Target, a DUF4375 domain-containing protein from Geobacteraceae: MGVMRDVDIIWEELLDAFENRDPELVYLLDRLSGEIYLVPADYDDEGFWQEVAENSDQYLSIPGFDYEQERLLLYQFIQEIDNPHLRDMLTRAYAGKLPYGKVEEILSFYPDEMDHLEALRESHLSERIKRWLEEHDIFESDIL

Starting binder, a nanobody (VHH) numbered sequentially along its chain: EVQLVESGGGLVQAGGSLRLSCVASGIITNLVLMAWYRQPPGNERDWVATIVGEYTYYADSVKGRFTVSRDNAKNTLYLQMNSLEPEDTATYYCWDNTNGIWGQGTLVTVSS

A model of the two together, with the target as the first chain:
Amino acid sequence: MGVMRDVDIIWEELLDAFENRDPELVYLLDRLSGEIYLVPADYDDEGFWQEVAENSDQYLSIPGFDYEQERLLLYQFIQEIDNPHLRDMLTRAYAGKLPYGKVEEILSFYPDEMDHLEALRESHLSERIKRWLEEHDIFESDIL
Amino acid sequence: EVQLVESGGGLVQAGGSLRLSCVASGIITNLVLMAWYRQPPGNERDWVATIVGEYTYYADSVKGRFTVSRDNAKNTLYLQMNSLEPEDTATYYCWDNTNGIWGQGTLVTVSS
């Protein structure tokens, strides 16, 4: 419930936190200070975790990388490809079928399509962060 | 989006055991920090235990008696409660800190 208007949260730190793939690390946003803390999940201090729990409106854990949403984004991207031979190759790679084991490996030969995928990933990530912020009543004016 | 549904509450005699479940459903699968809280009748909600990744942390009042565990394949958080005392009587809530979501609660009554 604190004063949100004077909080400065750094956008680049939010990007790092939302792309976290390490389950041994937790990013915590302190919405009163605007600081994002990187805390080991095994931090052996029950007083710390009690503080977080008793101040659950203040300390927010950031969800990290969303593998399911990435999977869905790739599926949609592949369905929108106009080149039917490329679409077939990517569909097989997406399903894990040989000989096209990785979507990114195939796309390295199609730079325009790779650029499009990266733009979609950036847009998706930005939307995901903004939605999370809105769900927690964190305003765009608080983001640097 | 994410919904939390607790179950497993009921009436139990002092010294008994119960296992509570909290099933998370919805689109979001990245549950970073979850916790159990309880609200005794006529009192404020109290912290019971937290799970972060595979690591668990407990309030002093429940250490050694309660155990939190998680089954990621089922998106289910468990609270095993042993050696129950009348003071453990409360509505128990599951909390997803990452998404700011509470479950509906499940009532545990421990009779003397």
């Amino acid at each position: 419930m604190g004063v949100m208007r004077d909080v400065d949260i750094i956008w680049e730190e939010l990007l790092d936190a939302f792309e976290n793939r390490d389950p041994e690390l937790v990013y915590l946003l302190d919405r009163l200070s605007g600081e994002i803390y990187l805390v080991p999940a095994d931090y052996d201090d029950e007083g710390f975790w009690q503080e977080v729990a008793e101040n659950s409106d203040q300390y927010l854990s950031i969800p990290g990388f969303d593998y399911e949403q990435e999977r869905l984004l790739l599926y949609q991207f592949i369905q929108e490809i106009d080149n039917p031979h490329l679409r077939d190759m990517l569909t097989r790679a997406y399903a894990g079928k040989l000989p096209y084991g990785k979507v990114e490996e195939i796309l390295s030969f199609y730079p325009d399509e790779m650029d499009h995928l990266e733009a979609l990933r950036e847009s998706h990530l930005s939307e995901r962060i903004k939605r999370w912020l809105e769900e927690h009543d964190i305003f765009e004016s608080d983001i640097l | 989006e994410v919904q939390l549904v607790e179950s497993g509450g009921g009436l139990v005699q002092a010294g008994g055991s119960l296992r509570l479940s909290c099933v998370a459903s919805g689109i979001i699968t990245n549950l970073v920090l979850m916790a159990w809280y309880r609200q005794p009748p006529g009192n404020e909600r109290d912290w019971v235990a937290t799970i972060v990744g595979e690591y668990t942390y407990y309030a002093d009042s429940v250490k050694g008696r309660f155990t939190v565990s998680r089954d990621n394949a089922k998106n289910t958080l468990y609270l095993q409660m042993n050696s129950l005392e009348p003071e453990d009587t409360a509505t128990y809530y599951c909390w997803d800190n990452t998404n700011g979501i509470w479950g509906q609660g499940t009532l545990v009554t421990v009779s003397s």

The site combined the target's strand residues Val26, Tyr59 and Ser61, a helical face bearing Glu46, Trp49 and Ala53, and loops containing Glu24, Ala41, Asp42 and Pro63. All three CDRs and part of the binder's framework met this surface. The structures and binding outcomes described here are predictions, with no experimental measurements behind them. Each trial modified the template, the best design up to that point.

## Trial 1

CDR2 received lysine in place of Tyr55 and glutamine in place of Thr56. Tyr55 had hydrogen-bonded to target Glu24 and packed against Glu24, Ala41 and Asp42, whereas Thr56 only grazed Glu46. Here the pair lowered predicted binding and was discarded. Lys55 kept Ala41 and Asp42 but lost Glu24, Gln56 made no steady contact, and binder Asn30 lost its hydrogen bonds to the target backbone. Losing the tyrosine's contacts may have contributed.

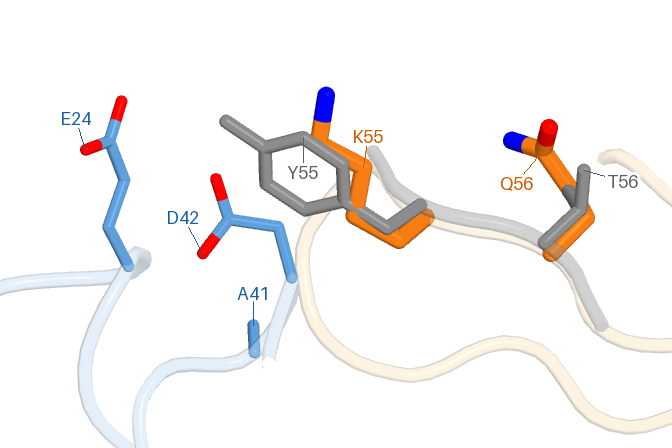
Lysine in place of Tyr55 and glutamine in place of Thr56, with target Glu24, Ala41 and Asp42; in close-ups, old side chains are gray, new ones orange and target residues blue. The close-ups each come from a single predicted structure, whose polar contacts are dashed; the discussion ignores those that don't recur across predictions.

## Trial 2

Arginine in place of Tyr55 altered the same contact with target Glu24, Ala41 and Asp42. Once it was introduced, the nanobody became a weaker predicted binder, and the template was kept. Arg55 formed a salt bridge with Asp42, but the Glu24 contact and binder Asn30's hydrogen bonds again disappeared. Positive charge apparently could not replace the ring and hydroxyl, even beside acidic residues.

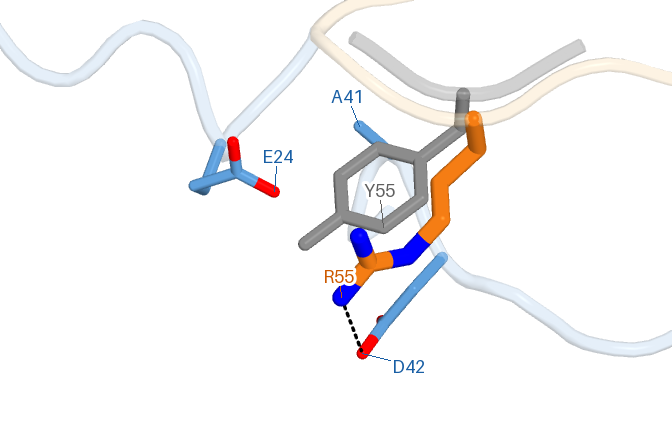
Arginine in place of Tyr55, with target Glu24, Ala41 and Asp42.

## Trial 3

This trial combined leucine in place of Tyr57 (CDR2) with aspartate in place of Asn97 and arginine in place of Gly100 (CDR3). Tyr57 had hydrogen-bonded to the backbone of target Ala41 and Tyr43 and rested on Glu46 and Trp49. Asn97 had hydrogen-bonded to Tyr59 and Ser61, and Gly100 brushed His136. The variant was classed as strongly affinity-reducing in the prediction and dropped. It could not be placed reliably on the target. Leucine lacks a hydroxyl and aspartate lacks an amide donor, so lost hydrogen bonds were a plausible cause.

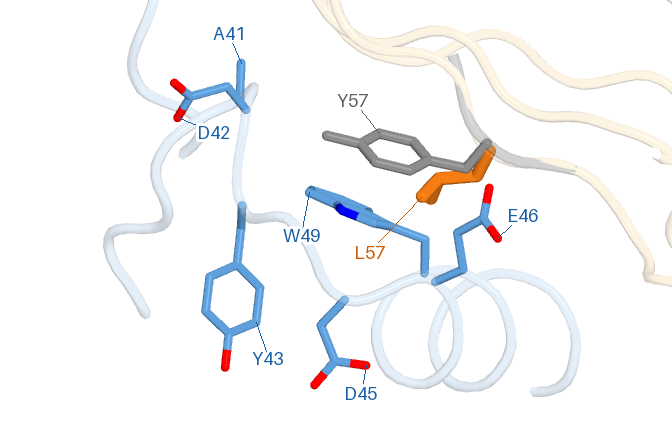
Leucine in place of Tyr57, laid onto the earlier pose, with target Ala41, Tyr43, Glu46 and Trp49.

## Trial 4

The substitutions were glycine in place of Thr29 and methionine in place of Leu33 (CDR1), and threonine in place of Gly53 (CDR2). Thr29 had grazed target Asp66, Leu33 had packed against Trp49 and Ser61, and Gly53 had no steady partner. This variant was a stronger predicted binder than the template and replaced it. Flexible Met33 additionally reached target Val52, Thr53 hydrogen-bonded to the Pro23 backbone, and Gly29 remained marginal. Either new contact could have helped, but neither was isolated.

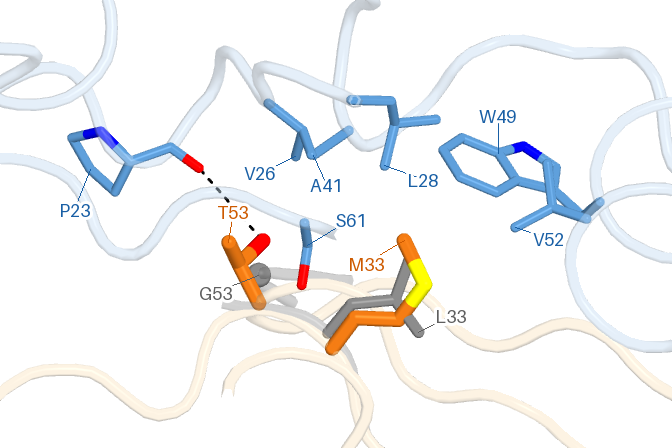
Methionine in place of Leu33 and threonine in place of Gly53, with target Pro23, Trp49, Val52 and Ser61.

## Trial 5

Tyrosine in place of binder Val52 changed a CDR2 residue nestled against target Val26, Ala41 and Trp49. Predicted affinity, with the template as reference, decreased sharply, and the substitution was set aside. No reliable complex emerged. The ring was probably too large for a hydrophobic recess that accommodated valine.

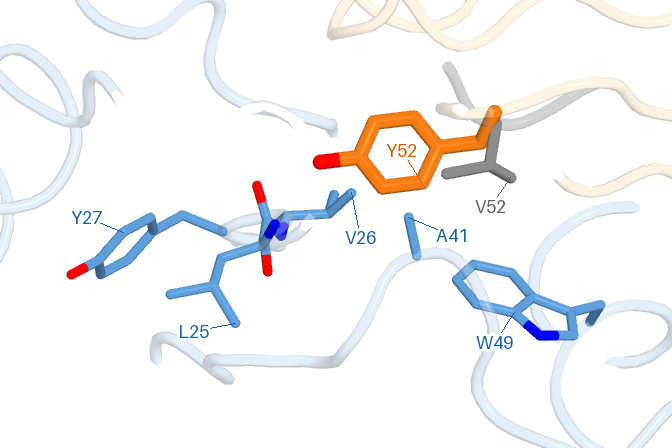
Tyrosine in place of binder Val52, laid onto the earlier pose, with target Val26, Ala41 and Trp49.

## Trial 6

CDR3 received glutamine in place of Trp95, which had leaned on target Ser56. Here the substitution raised predicted binding and entered the template. Gln95 hydrogen-bonded to Ser56, although binder Val32 lost its packing against Pro63. A small polar partner seemed better served by an amide than by a bulky ring.

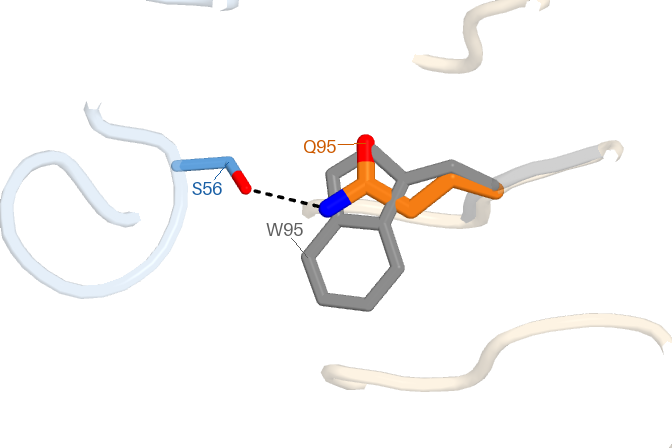
Glutamine in place of Trp95, with target Ser56.

## Trial 7

The binder received threonine in place of Val52, threonine in place of Asn97 and asparagine in place of Thr98. Val52 had occupied the recess, and Asn97 had bonded to target Tyr59 and Ser61. Thr98 had lain against Pro63 and hydrogen-bonded to Ser61, Trp132 and His136. Once these were introduced, the nanobody became a much weaker predicted binder, and none was retained. Its position on the target was uncertain. Added polarity in the recess or altered hydrogen-bond geometry in CDR3 could have been responsible.

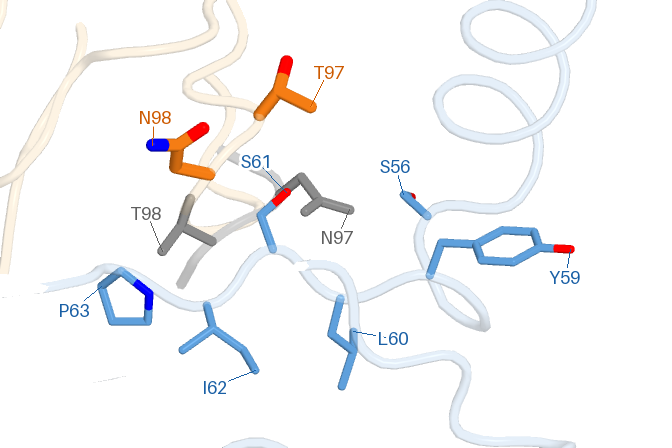
Asparagine in place of Thr98 and threonine in place of Asn97, with target Tyr59, Ser61 and Pro63.

## Trial 8

Alanine in place of binder Val52, in the recess, was paired with threonine in place of Asn99, a CDR3 residue that skimmed target His136. The prediction classed the pair as strongly affinity-reducing, and the template stood. Ala52 kept Trp49 but lost Val26 and Ala41, while binder Thr53 gained packing against Ala41. Thr99 stayed peripheral, making an underfilled recess the likelier explanation.

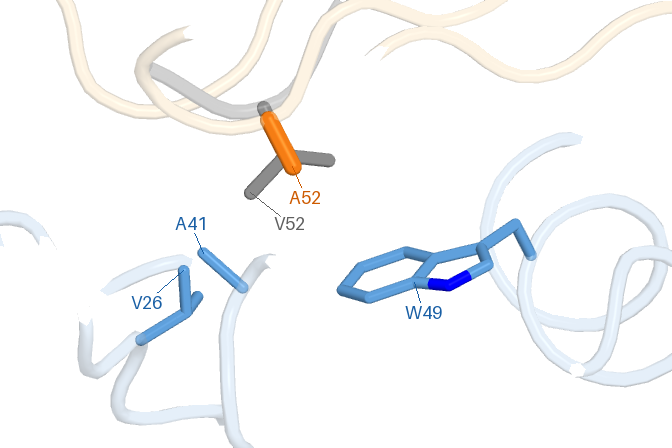
Alanine in place of binder Val52, with target Val26, Ala41 and Trp49.

## Trial 9

This trial introduced phenylalanine in place of Thr53, histidine in place of Tyr55 and tryptophan in place of Thr98. In the template's model, Thr53 only lightly touched target Pro23 and Ala41, Tyr55 held Glu24, and Thr98 engaged Ser61, Pro63, Trp132 and His136. The variant was a far weaker predicted binder than the template and was abandoned. No dependable pose was obtained. Tryptophan may have crowded the close approach to Ser61, although the other substitutions could also have contributed.

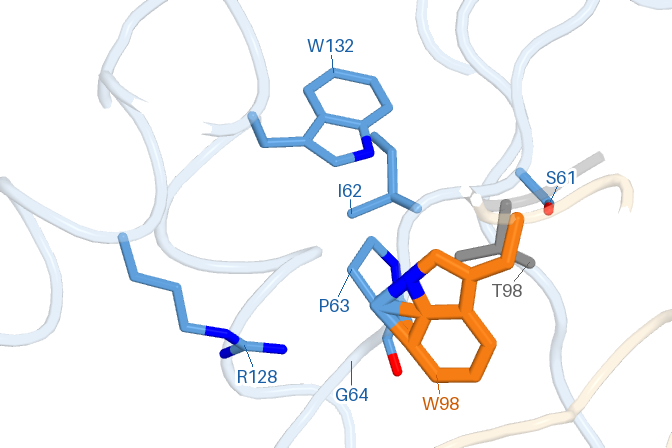
Tryptophan in place of Thr98, with target Ser61, Pro63, Arg128 and Trp132.

## Trial 10

Phenylalanine in place of Gly29 added a ring at a CDR1 position that lacked steady target contact. Predicted affinity following this substitution was roughly maintained, and the template was unchanged. Phe29 also found no steady partner, which probably explained the lack of effect.

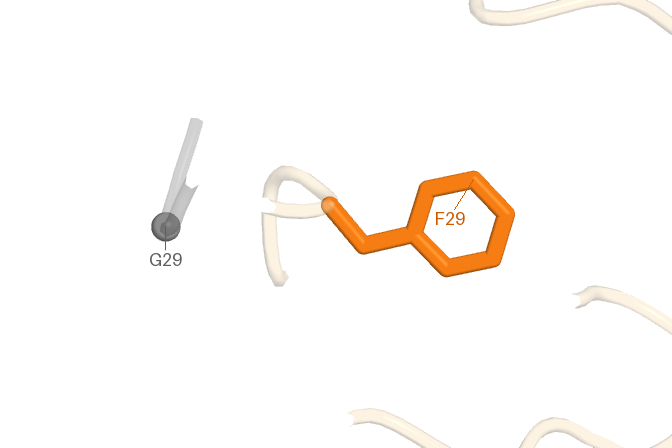
Phenylalanine in place of Gly29, with the old binder laid onto the new pose and no target residue close enough to draw.

## Trial 11

Lysine in place of Val32 (CDR1) accompanied glutamine in place of Asn97. Val32 had packed against target Val26 and Ser61, and Asn97 had bonded to the strand at Tyr59 and Ser61. Here the pair greatly lowered predicted binding and was not kept. The complex could not be modelled with confidence. Lysine may have buried a charge against Val26, or the longer glutamine may have overshot the strand.

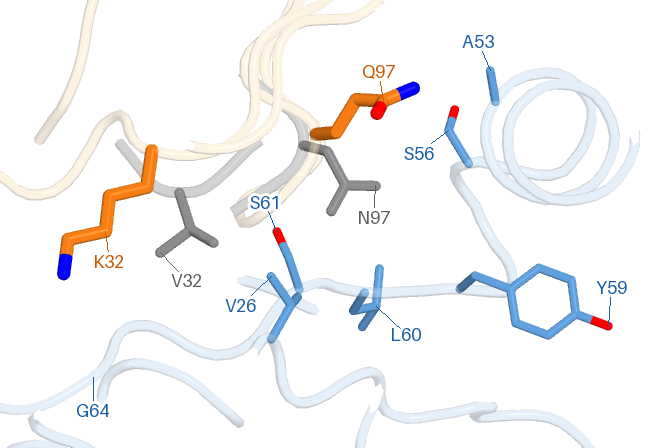
Glutamine in place of Asn97 and lysine in place of Val32, laid onto the earlier pose, with target Val26, Tyr59 and Ser61.

## Trial 12

The substitutions were serine in place of Asn30 (CDR1) and isoleucine in place of Gly100. The old residues had made only glancing contact with target Pro63 and His136, respectively. Once both were introduced, the nanobody became a weaker predicted binder, and the template remained. Ile100 packed against Leu60 and His136, and Ser30 had no steady partner. Binder Val32 lost Ser61 and binder Val52 lost Val26, suggesting that contact at the rim came at the expense of central packing.

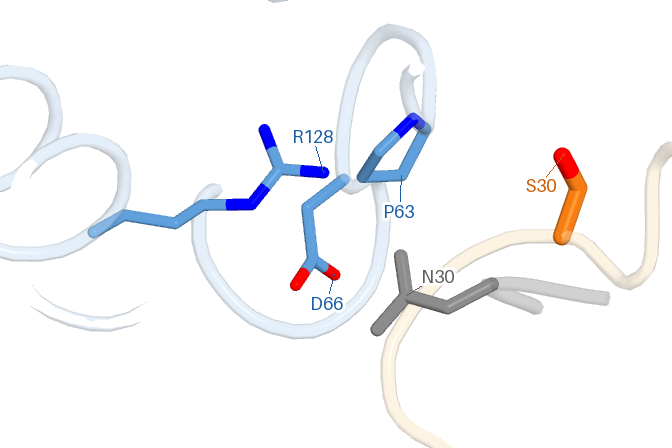
Serine in place of Asn30, with target Pro63, Asp66 and Arg128.

## Trial 13

Phenylalanine in place of Gly29 was combined with isoleucine in place of Leu31. Neither old CDR1 residue had steady target contact. The pair was classed as affinity-enhancing in the prediction and became part of the template. Phe29 now packed against Pro63, Arg128, Arg131 and Trp132, whose rings and long side chains suit an aromatic partner. Ile31 made no steady contact. Because Phe29 alone had been neutral, the β-branched isoleucine may have reshaped the loop to present the ring.

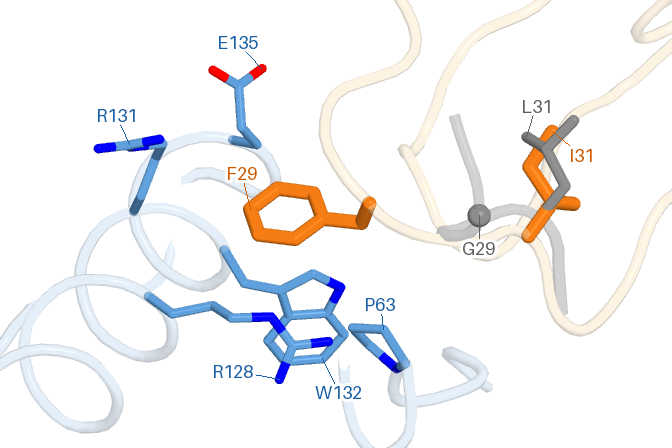
Phenylalanine in place of Gly29 and isoleucine in place of Leu31, with the old binder laid onto the new pose, near target Pro63, Arg128, Arg131 and Trp132.

## Trial 14

Lysine in place of Tyr57 removed a ring that lay on target Trp49 and hydrogen-bonded to both Trp49 and the Ala41 backbone. This variant was a much weaker predicted binder than the template and was discarded. Lys57 lay instead against target Ala53 and Glu54, and binder Phe29 lost Pro63, Arg128 and Arg131. Such distant changes suggested that the nanobody had shifted without its tyrosine anchor.

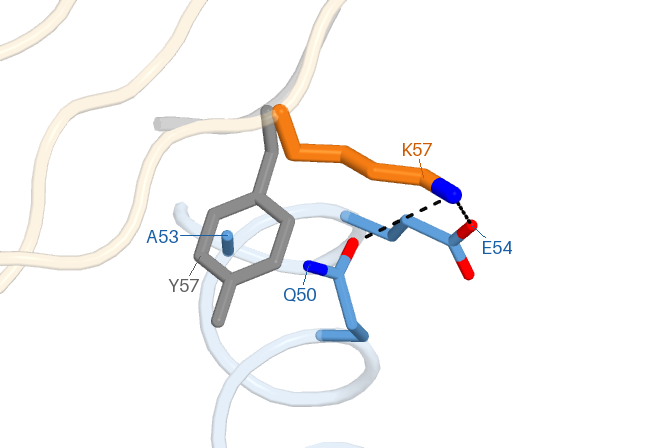
Lysine in place of Tyr57, with the old binder laid onto the new pose, near target Gln50, Ala53 and Glu54.

## Trial 15

Tryptophan in place of Thr53 enlarged a residue that hydrogen-bonded to the backbone of target Pro23. Predicted affinity relative to the template was essentially maintained, so threonine stayed. Trp53 kept that bond, added one to the Leu25 backbone and packed against Pro23. The position evidently had room for bulk, but the contacts did not explain the absence of a gain.

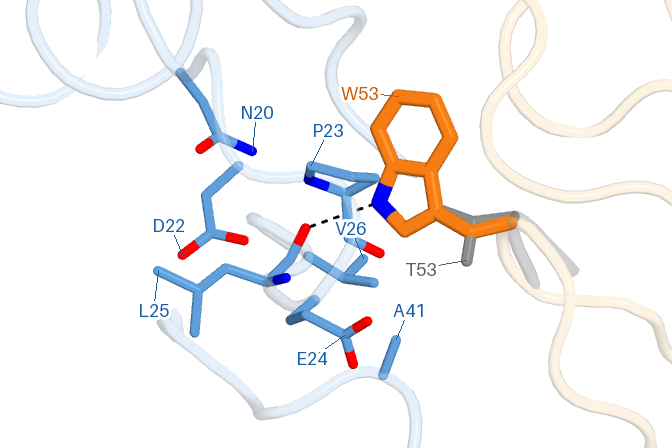
Tryptophan in place of Thr53, with target Pro23, Glu24 and Leu25.

## Trial 16

Histidine in place of Met33 was paired with alanine in place of Tyr55. Met33 had packed against target Val52 and Ser61, and Tyr55 against Glu24, Ala41 and Asp42. Here the pair lowered predicted binding substantially and was not adopted. His33 retained only Ser61, Ala55 retained only Asp42, and binder Phe29 lost Pro63, Arg131 and Trp132. Reduced packing at both positions probably loosened the interface, though their shares were unresolved.

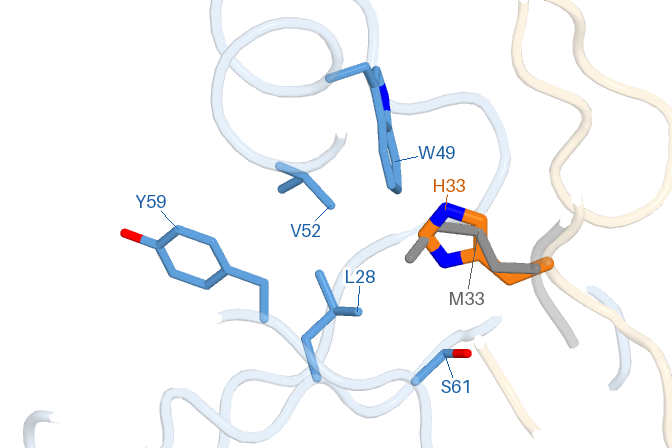
Histidine in place of Met33, with target Leu28, Trp49, Val52 and Ser61.

## Resulting design and target preferences

The best design came from trial 13: EVQLVESGGGLVQAGGSLRLSCVASGIIFNIVMMAWYRQPPGNERDWVATIVTEYTYYADSVKGRFTVSRDNAKNTLYLQMNSLEPEDTATYYCQDNTNGIWGQGTLVTVSS

It differed from the start at Phe29, Ile31, Met33, Thr53 and Gln95, and was predicted to bind far better, with a confidently modelled interface.

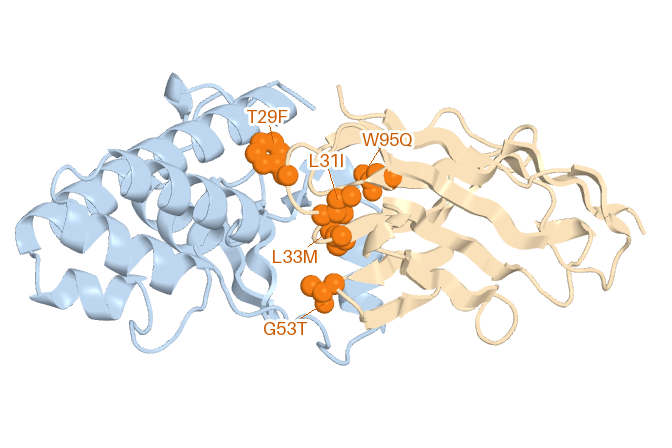
The whole final complex, with the target pale blue, the binder pale orange and side chains that differ from the start as orange spheres.

The predictions favored a compact hydrophobic centre, with binder Val52 against target Val26, Ala41 and Trp49, and binder Val32 and Met33 beside target Ser61. They favored tyrosines at binder positions 55 and 57, combining packing with hydrogen bonds to target Glu24 and to Ala41 and Trp49, respectively. In CDR3 they favored modest polar side chains: Gln95 for target Ser56, and Asn97 and Thr98 for the strand around Ser61, although the last two were only varied alongside other substitutions. Phe29 was favored against target Pro63, Arg128, Arg131 and Trp132 when accompanied by Ile31, while binder position 53 accepted either threonine or tryptophan.

The predictions argued against enlarging binder Val52, and probably against shrinking it, as well as against exchanging either tyrosine for a basic residue or disturbing the CDR3 hydrogen bonds. Extra peripheral contacts were not favored when central packing was lost with them.